# Substitutions in a minibinder against Shewanella peptidase M15A

Target, peptidase M15A from Shewanella: MINRDLKQHISQHFLFENLIICGETATPSKIANIPQQEETWSALQQLAVHLLDPIVEQFGSITLTYGFSSPELARAISKNKNPHIAPNLDQHASHELNSKGNLICPRLGAAVDFFVDAMPEQMDEVVLWIAKNLKFDRIYYYGKSRPLHISYGPEMNQFVQLMNTNQVTGRRTPGKRAIGDNALSLLKQLDY

Starting minibinder, 63 residues: MMTLEEAMEIASGFSPEVREVIREKFLRIAAEGSQEDGAEYFVYMYLMIRRLGEEEALRRLRR

Here is the predicted structure of the unmutated complex.
């Protein structure tokens, strides 16, 4: 553990501990979910300052369902018979390295999944506001009553991917995607 | 994937009023989408209730 008091503010509205929440870690595990790379903490701070704080200022409190996910914890969850969703290892792993010392996510940056507490079933309004008003790397949108995935990082692609549920199997599959101004146009069509 | 029964076991420490709202939301969201949607919304509710307390969480969930 790097000498960091997790009760301190990483940003105006968030503590360090808030960004390392992983809902899949509710089981009693000895595996700590603590960033091992200083760059991961810096990336989480950038995400909090540039995305999460503005979202809180616009909409009020939010609840993160996933933040940082260490590769060790993600592997343990994915192998376990626990009845919950395994975390995505892409930008949620941020700057962390695998056992061979290589980047797990070459895109770097950081990601969180969250709900806005005042309107957790109107996340379509939230995502539209974000796309109009904030600079971001990626958004994955799963529906009005699903957590919104956002990331901040070196690439800053303004990328949006809509995710569909296969109604027969329950599986998530990618739908339409877009970047930049096309991403905003795509999101304006969600209500239909 | 978490079932409603598993979710209600996890939520067993909450008041009966909160548990009833959790059950209702889980079932409605699962019916409108998928079982996965319901389970994921449960994870949200659980975390939010733990963070805000039951009184404040009920105000937000009952909108």
């Amino acid at each position: 553990m790097i000498n960091r008091d997790l009760k301190q503010h990483i940003s105006q509205h968030f503590l360090f501990e808030n960004l390392i929440i992983c809902g899949e870690t509710a089981t009693p595990s000895k595996i700590a979910n603590i960033p091992q790379q200083e760059e991961t903490w810096s990336a989480l701070q950038q995400l909090a300052v540039h995305l999460l704080d503005p979202i809180v200022e616009q909409f009020g409190s939010i609840t993160l369902t996933y933040g940082f996910s260490s590769p060790e914890l993600a592997r343990a969850i994915s192998k376990n018979k626990n009845p919950h969703i395994a975390p995505n290892l892409d930008q949620h792993a941020s700057h962390e390295l695998n056992s061979k010392g290589n980047l797990i996510c070459p895109r770097l940056g950081a990601a969180v999944d969250f709900f806005v507490d005042a309107m957790p079933e109107q996340m379509d309004e939230v995502v539209l506001w974000i796309a109009k008003n904030l600079k971001f790397d990626r958004i994955y949108y799963y529906g009005k009553s699903r957590p919104l995935h956002i990331s901040y990082g070196p690439e800053m692609n303004q990328f949006v991917q809509l995710m569909n549920t296969n109604q027969v199997t329950g599986r998530r599959t990618p739908g339409k995607r877009a970047i930049g101004d096309n991403a905003l146009s795509l999101l304006k069509q969600l209500d239909y | 994937m978490m079932t409603l029964e598993e979710a209600m076991e996890i939520a067993s420490g909450f008041s009966p009023e909160v548990r009833e709202v959790i059950r209702e939301k889980f079932l409605r969201i699962a019916a409108e989408g998928s079982q996965e949607d319901g389970a994921e919304y449960f994870v949200y509710m659980y975390l939010m209730i733990r963070r805000l307390g039951e009184e404040e969480a009920l105000r937000r969930l009952r909108r």

All structures were computed, and the effect of each substitution was inferred from those models rather than measured.

## The binder's termini and first two helices

The first design, with tryptophan in place of Glu6 and glutamine in place of Arg63, was predicted to perform on a par with the starting binder, which remained the current lead. Position 6, in helix 1, had no steady target contact in either form. Arg63 had packed against the target's Ala118 and hydrogen-bonded to its backbone, whereas glutamine only grazed it, suggesting that this terminal contact mattered little.

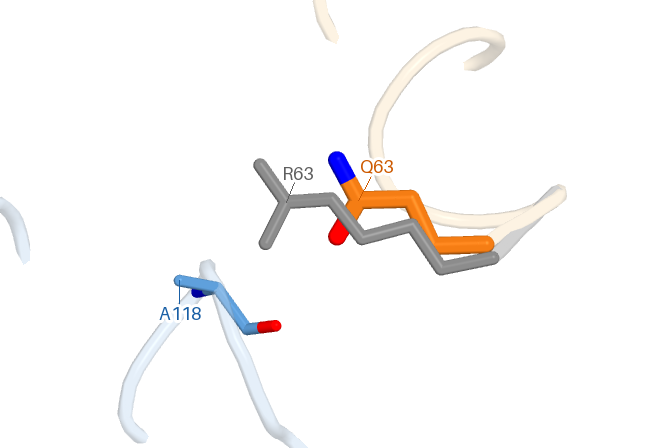
Glutamine in place of Arg63 near Ala118, with the old side chain gray, the new one orange and target residues blue. These views use one predicted model apiece and draw its polar contacts as dashes; the text goes by what most predictions agree on, which may be fewer bonds.

With lysine in place of Arg28, the modelled binder engaged the target about as well as the current lead. Lysine preserved the positive charge and the salt bridge from helix 2 to the target's Glu121. New contacts between binder Glu36 and target Asn82 brought no evident advantage, and the substitution was not kept.

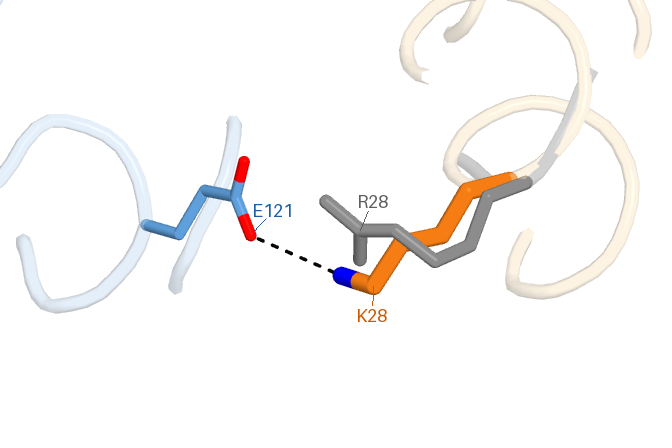
Lysine in place of Arg28, beside target Glu121.

For predicted binding, phenylalanine in place of Met1 was inconsequential. Methionine had made no steady contact, while the ring reached the target's Asn82, and binder Ile10 settled against target Ala26. Packing by a probably mobile terminus seemed to offer little, and the lead stood.

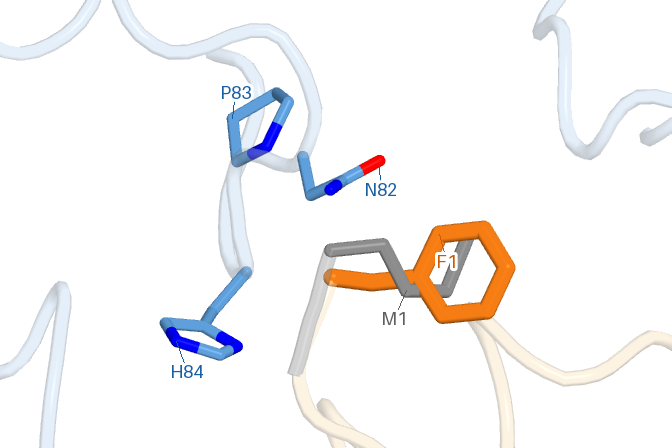
Phenylalanine in place of Met1, with target Asn82, Pro83 and His84.

## Helix 3 and the target's strands

Introduced together into helix 3, glutamine in place of Glu40 and lysine in place of Met48 produced a loss in predicted binding and were set aside. Glutamine still lay against the target's Pro147 but, being neutral, exchanged a salt bridge with Arg146 for packing. Position 48 shifted from target Thr63 to Asp117, and binder Arg51 lost its hydrogen bond to the backbone of target Ile62. Either substitution could have been responsible.

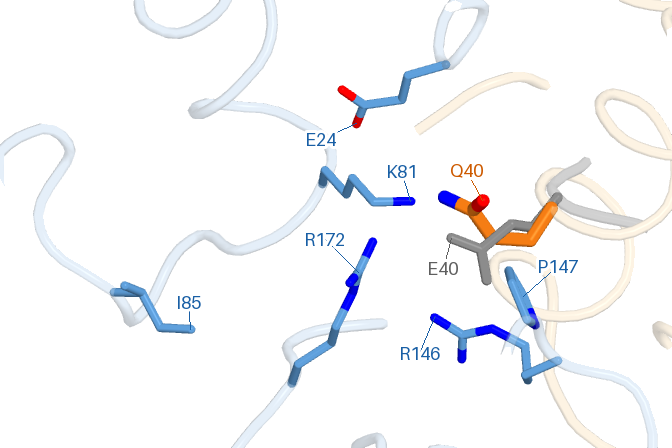
Glutamine in place of Glu40, with target residues including Ile85, Arg146 and Pro147.

Computed binding with aspartate in place of Glu40 and glutamate in place of Arg51 was far worse than that of the current lead. No reliable bound arrangement emerged. Aspartate shortened the reach toward the target's Arg146, while glutamate put a negative charge where arginine had paired with target Asp117. Repulsion was plausible, although the two effects were not separated.

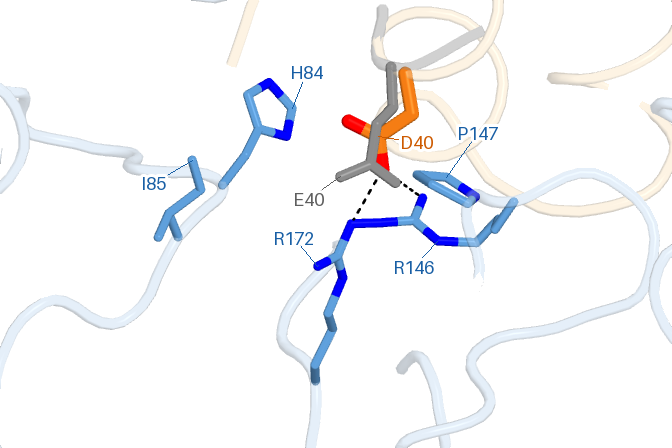
Aspartate in place of Glu40, with target Ile85, Arg146, Pro147 and Arg172.

Against the target, the form with histidine in place of Arg51 was predicted to perform far worse than the current lead, and could not be placed with confidence. Arginine had hydrogen-bonded to the target's Thr63 and Ile62 backbone while forming a salt bridge with Asp117. Histidine, shorter and mostly uncharged, presumably could not span these partners.

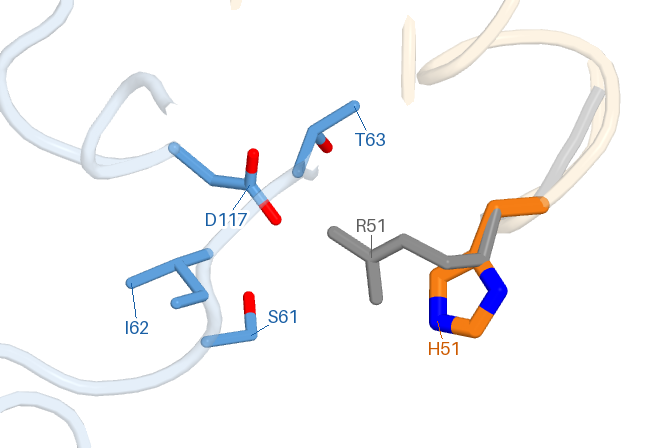
Histidine in place of Arg51, with target Ser61, Ile62, Thr63 and Asp117.

With tryptophan in place of Tyr44, the target was engaged better in the model, and this design became the current lead. Like tyrosine, tryptophan packed against the target's Thr63, Phe115 and Pro120 and hydrogen-bonded to Asp117. It gave up Thr65 but added packing on Asp117. The broader ring probably covered this partly nonpolar patch more fully while still supplying a hydrogen-bond donor. In helix 2, Ile29 gained contact with target Glu121 as Lys25 lost its salt bridge to it.

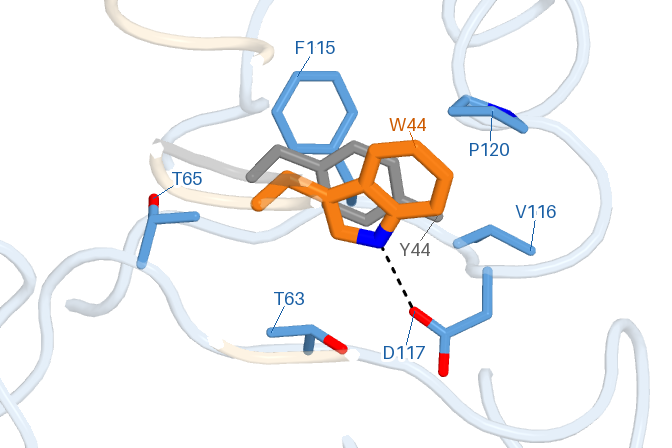
Tryptophan in place of Tyr44, with target Thr63, Thr65, Phe115, Asp117 and Pro120.

## The surface from Phe115 to Glu121

For predicted binding, histidine in place of Ile29 was very harmful. It retained isoleucine's packing on the target's Glu121 and added a hydrogen bond, while binder Glu32 no longer sat close to that like charge. These seemingly favorable contacts did not explain the loss, and isoleucine stayed.

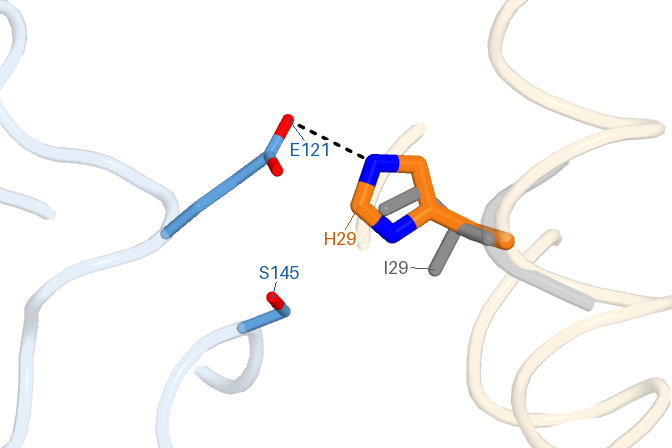
Histidine in place of Ile29, with target Glu121 and Ser145.

Introduced into the current lead, leucine in place of Trp44 and methionine in place of Arg60 produced a large loss in predicted binding, leaving no dependable model of the complex. Arg60, in helix 4, had only brushed the target. Leucine lacked both the broad ring and the donor for target Asp117, making it the likelier, though unproven, cause.

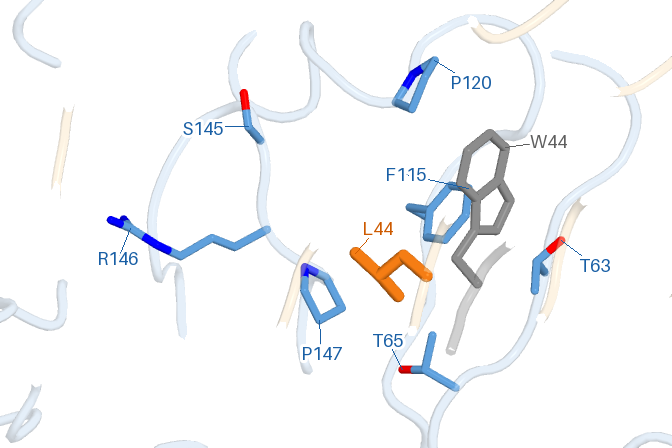
Leucine in place of Trp44, with target residues including Thr63, Thr65, Phe115 and Pro120.

Binding with threonine in place of Ile10 and tyrosine in place of Ile29 was expected to be far weaker than that of the current lead, and the binder's position was uncertain. Ile10 had scarcely reached the target's Ala26. A ring at position 29 may have fitted poorly beside target Glu121, consistent with the histidine result, but a more polar helix 1 could also have contributed.

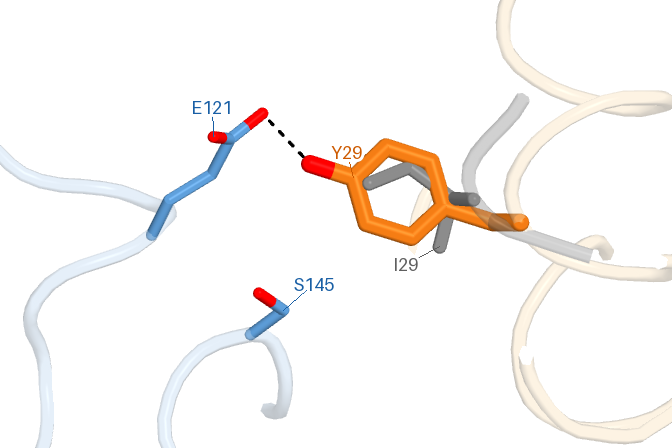
Tyrosine in place of Ile29, with target Glu121 and Ser145.

The form with histidine in place of Arg28 performed far worse in prediction than the current lead. Histidine lost the salt bridge to the target's Glu121 and found no other steady contact. Binder Lys25 took up that pairing without rescuing the design. Since lysine had been tolerated at position 28, the site appeared to need a long, positively charged side chain.

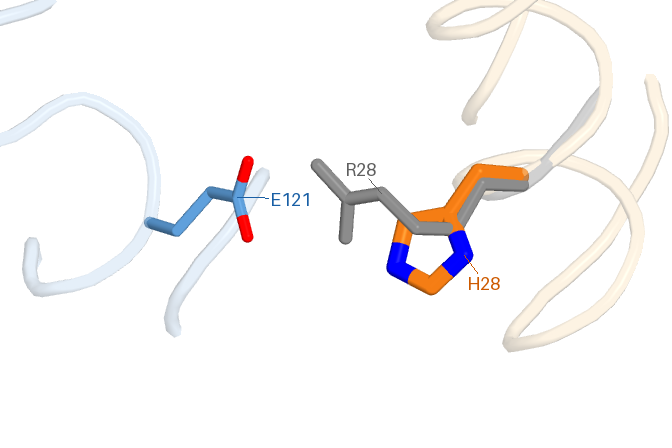
Histidine in place of Arg28, with target Glu121.

With aspartate in place of Trp44, the target was predicted to be engaged far less well, and no credible placement was found. The substitution removed the ring that had covered the target's Phe115 and Pro120 and brought a negative charge toward Asp117. Both effects probably counted, and tryptophan was retained.

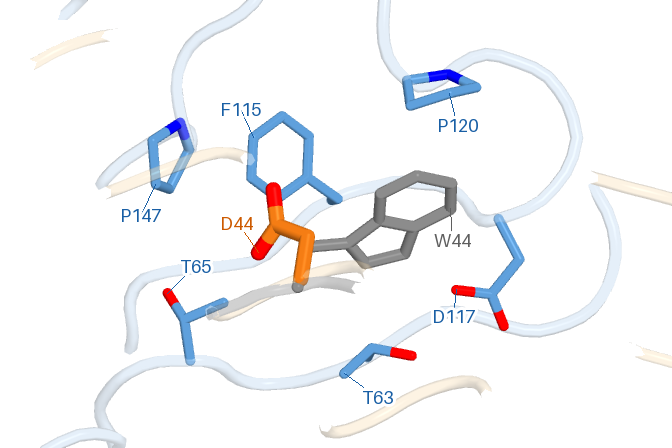
Aspartate in place of Trp44, overlaid on the earlier design's pose, with target Thr63, Phe115, Asp117 and Pro120.

## Helix 3 and the Arg146 loop

For computed binding, glutamate in place of Asp37 made no appreciable difference, and the lead stood. The longer acid still packed on the target's Arg146 but lacked aspartate's salt bridges to Arg146 and Arg172. Binder Glu40 formed a bridge to Arg146 instead, suggesting that neighboring acids could cover for one another.

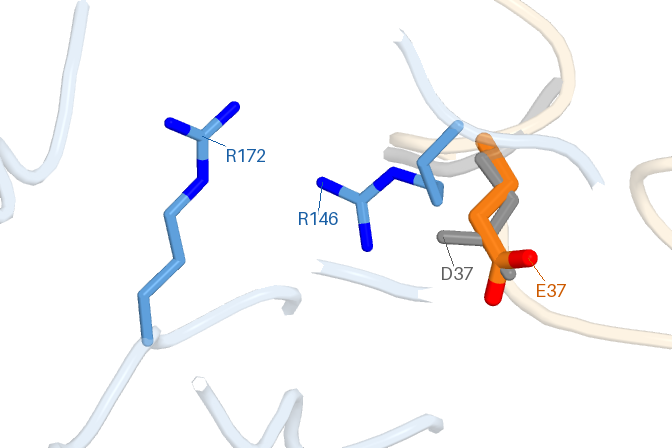
Glutamate in place of Asp37, with target Arg146 and Arg172.

Together, lysine in place of Ile29 and tyrosine in place of Glu36 lowered predicted binding relative to the current lead and were dropped. Lysine formed a salt bridge with the target's Glu121 and a hydrogen bond with Ser145. Tyrosine gave up glutamate's salt bridge to target Arg146 and lay against His84 and Gly170, while binder Tyr41 lost its packing on Glu121. The new contacts apparently did not repay these losses, though neither substitution was isolated.

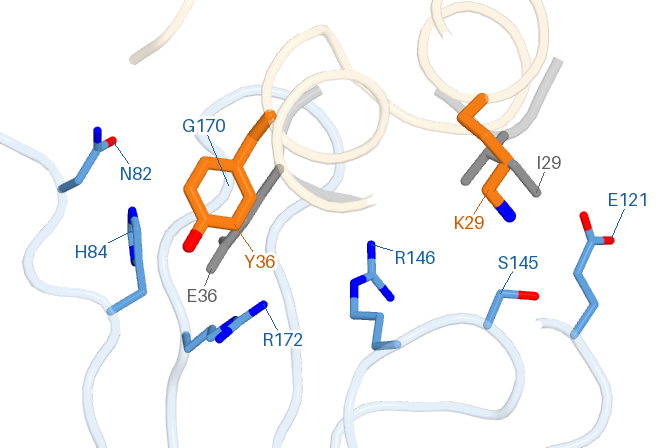
Tyrosine in place of Glu36 and lysine in place of Ile29, with target His84, Glu121, Ser145, Arg146 and Gly170.

Predicted binding with glutamine in place of Glu40 and asparagine in place of Val43 was better than that of the current lead, and both were carried forward. In this background Glu40 only packed against the target's Arg146 and Pro147, so glutamine kept those contacts without sacrificing a salt bridge. Position 43 moved from target Thr65 to Thr25, a loop residue that might suit a small polar neighbor. The gain belonged to the pair.

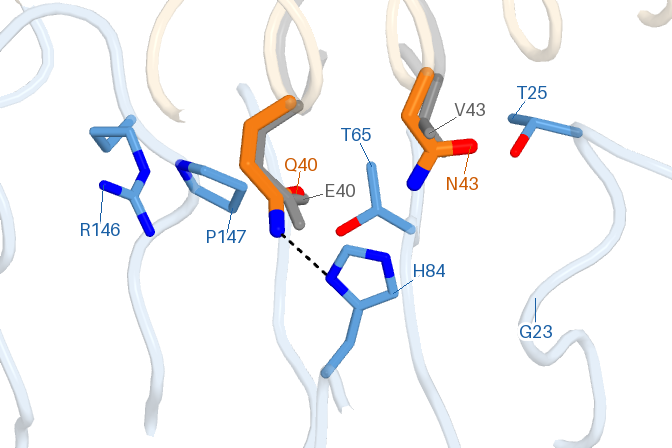
Glutamine in place of Glu40 and asparagine in place of Val43, with target Thr25, Thr65, Arg146 and Pro147.

## Around Asp117

Against the target, the form with isoleucine in place of Arg60 was predicted to perform better, and it became the current lead. Arginine had made only glancing contact with the target's Ser61 and Asp117, with no salt bridge. Isoleucine packed on Asp117, although binder Leu47 lost contact with target Thr63. A compact branched side chain probably settled here more readily than a long, flexible one.

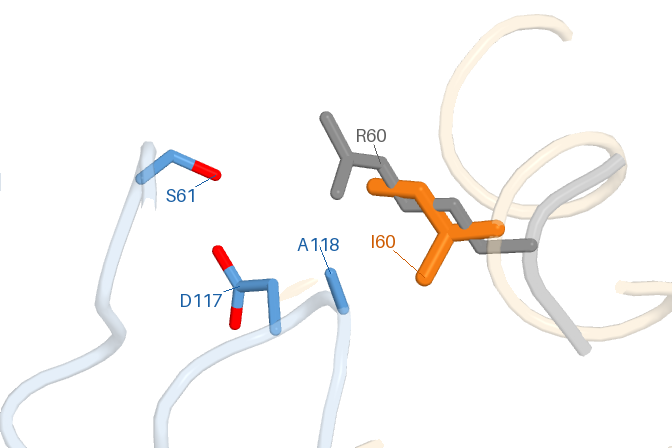
Isoleucine in place of Arg60, with target Ser61, Asp117 and Ala118.

With valine in place of Arg51, predicted engagement was far worse, and the complex could not be modelled confidently. Valine could supply neither the hydrogen bonds to the target's Ile62 and Thr63 nor the salt bridge to Asp117. As with histidine, the loss of this network was the likely cause, and arginine stayed.

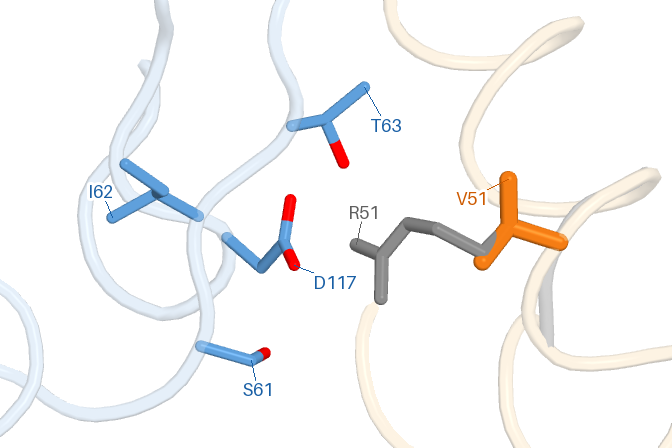
Valine in place of Arg51, overlaid on the earlier design's pose, with target Ser61, Ile62, Thr63 and Asp117.

## The interface as a whole

The best design carried Gln40, Asn43, Trp44 and Ile60. Its interface was confidently modelled, and its predicted binding was far better than that of the starting binder.

Final sequence: MMTLEEAMEIASGFSPEVREVIREKFLRIAAEGSQEDGAQYFNWMYLMIRRLGEEEALRILRR

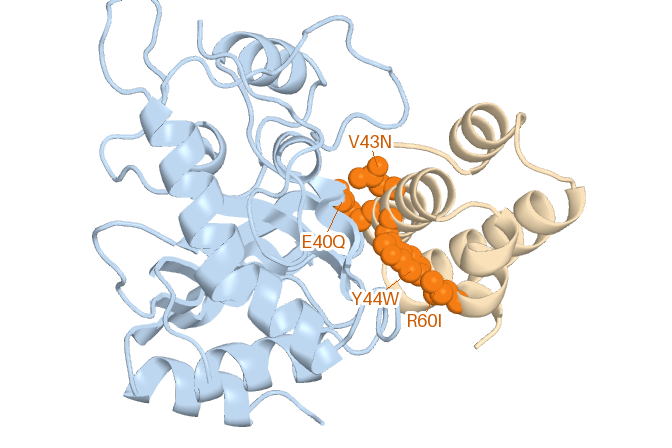
The final complex, with the target pale blue, the binder pale orange and side chains that differ from the start as orange spheres.

The predictions favored an interface carried by binder helix 3. Position 44 called for a large aromatic donor, preferably tryptophan, over the target's Thr63, Phe115, Pro120 and Asp117. Position 51 called for arginine, linking target Ile62, Thr63 and Asp117. Helix 2 needed arginine or lysine at position 28 for target Glu121, and isoleucine fared best at position 29.

Around this core, the models favored keeping acids at binder positions 36 and 37 facing target Arg146 and Arg172, glutamine at 40 paired with asparagine at 43, and isoleucine at 60 against target Asp117. They argued against small or acidic residues at 44, short side chains at 28 or 51, and rings at 29. Added contacts alone, whether at the N-terminus or from position 29, were no assurance of better predicted binding.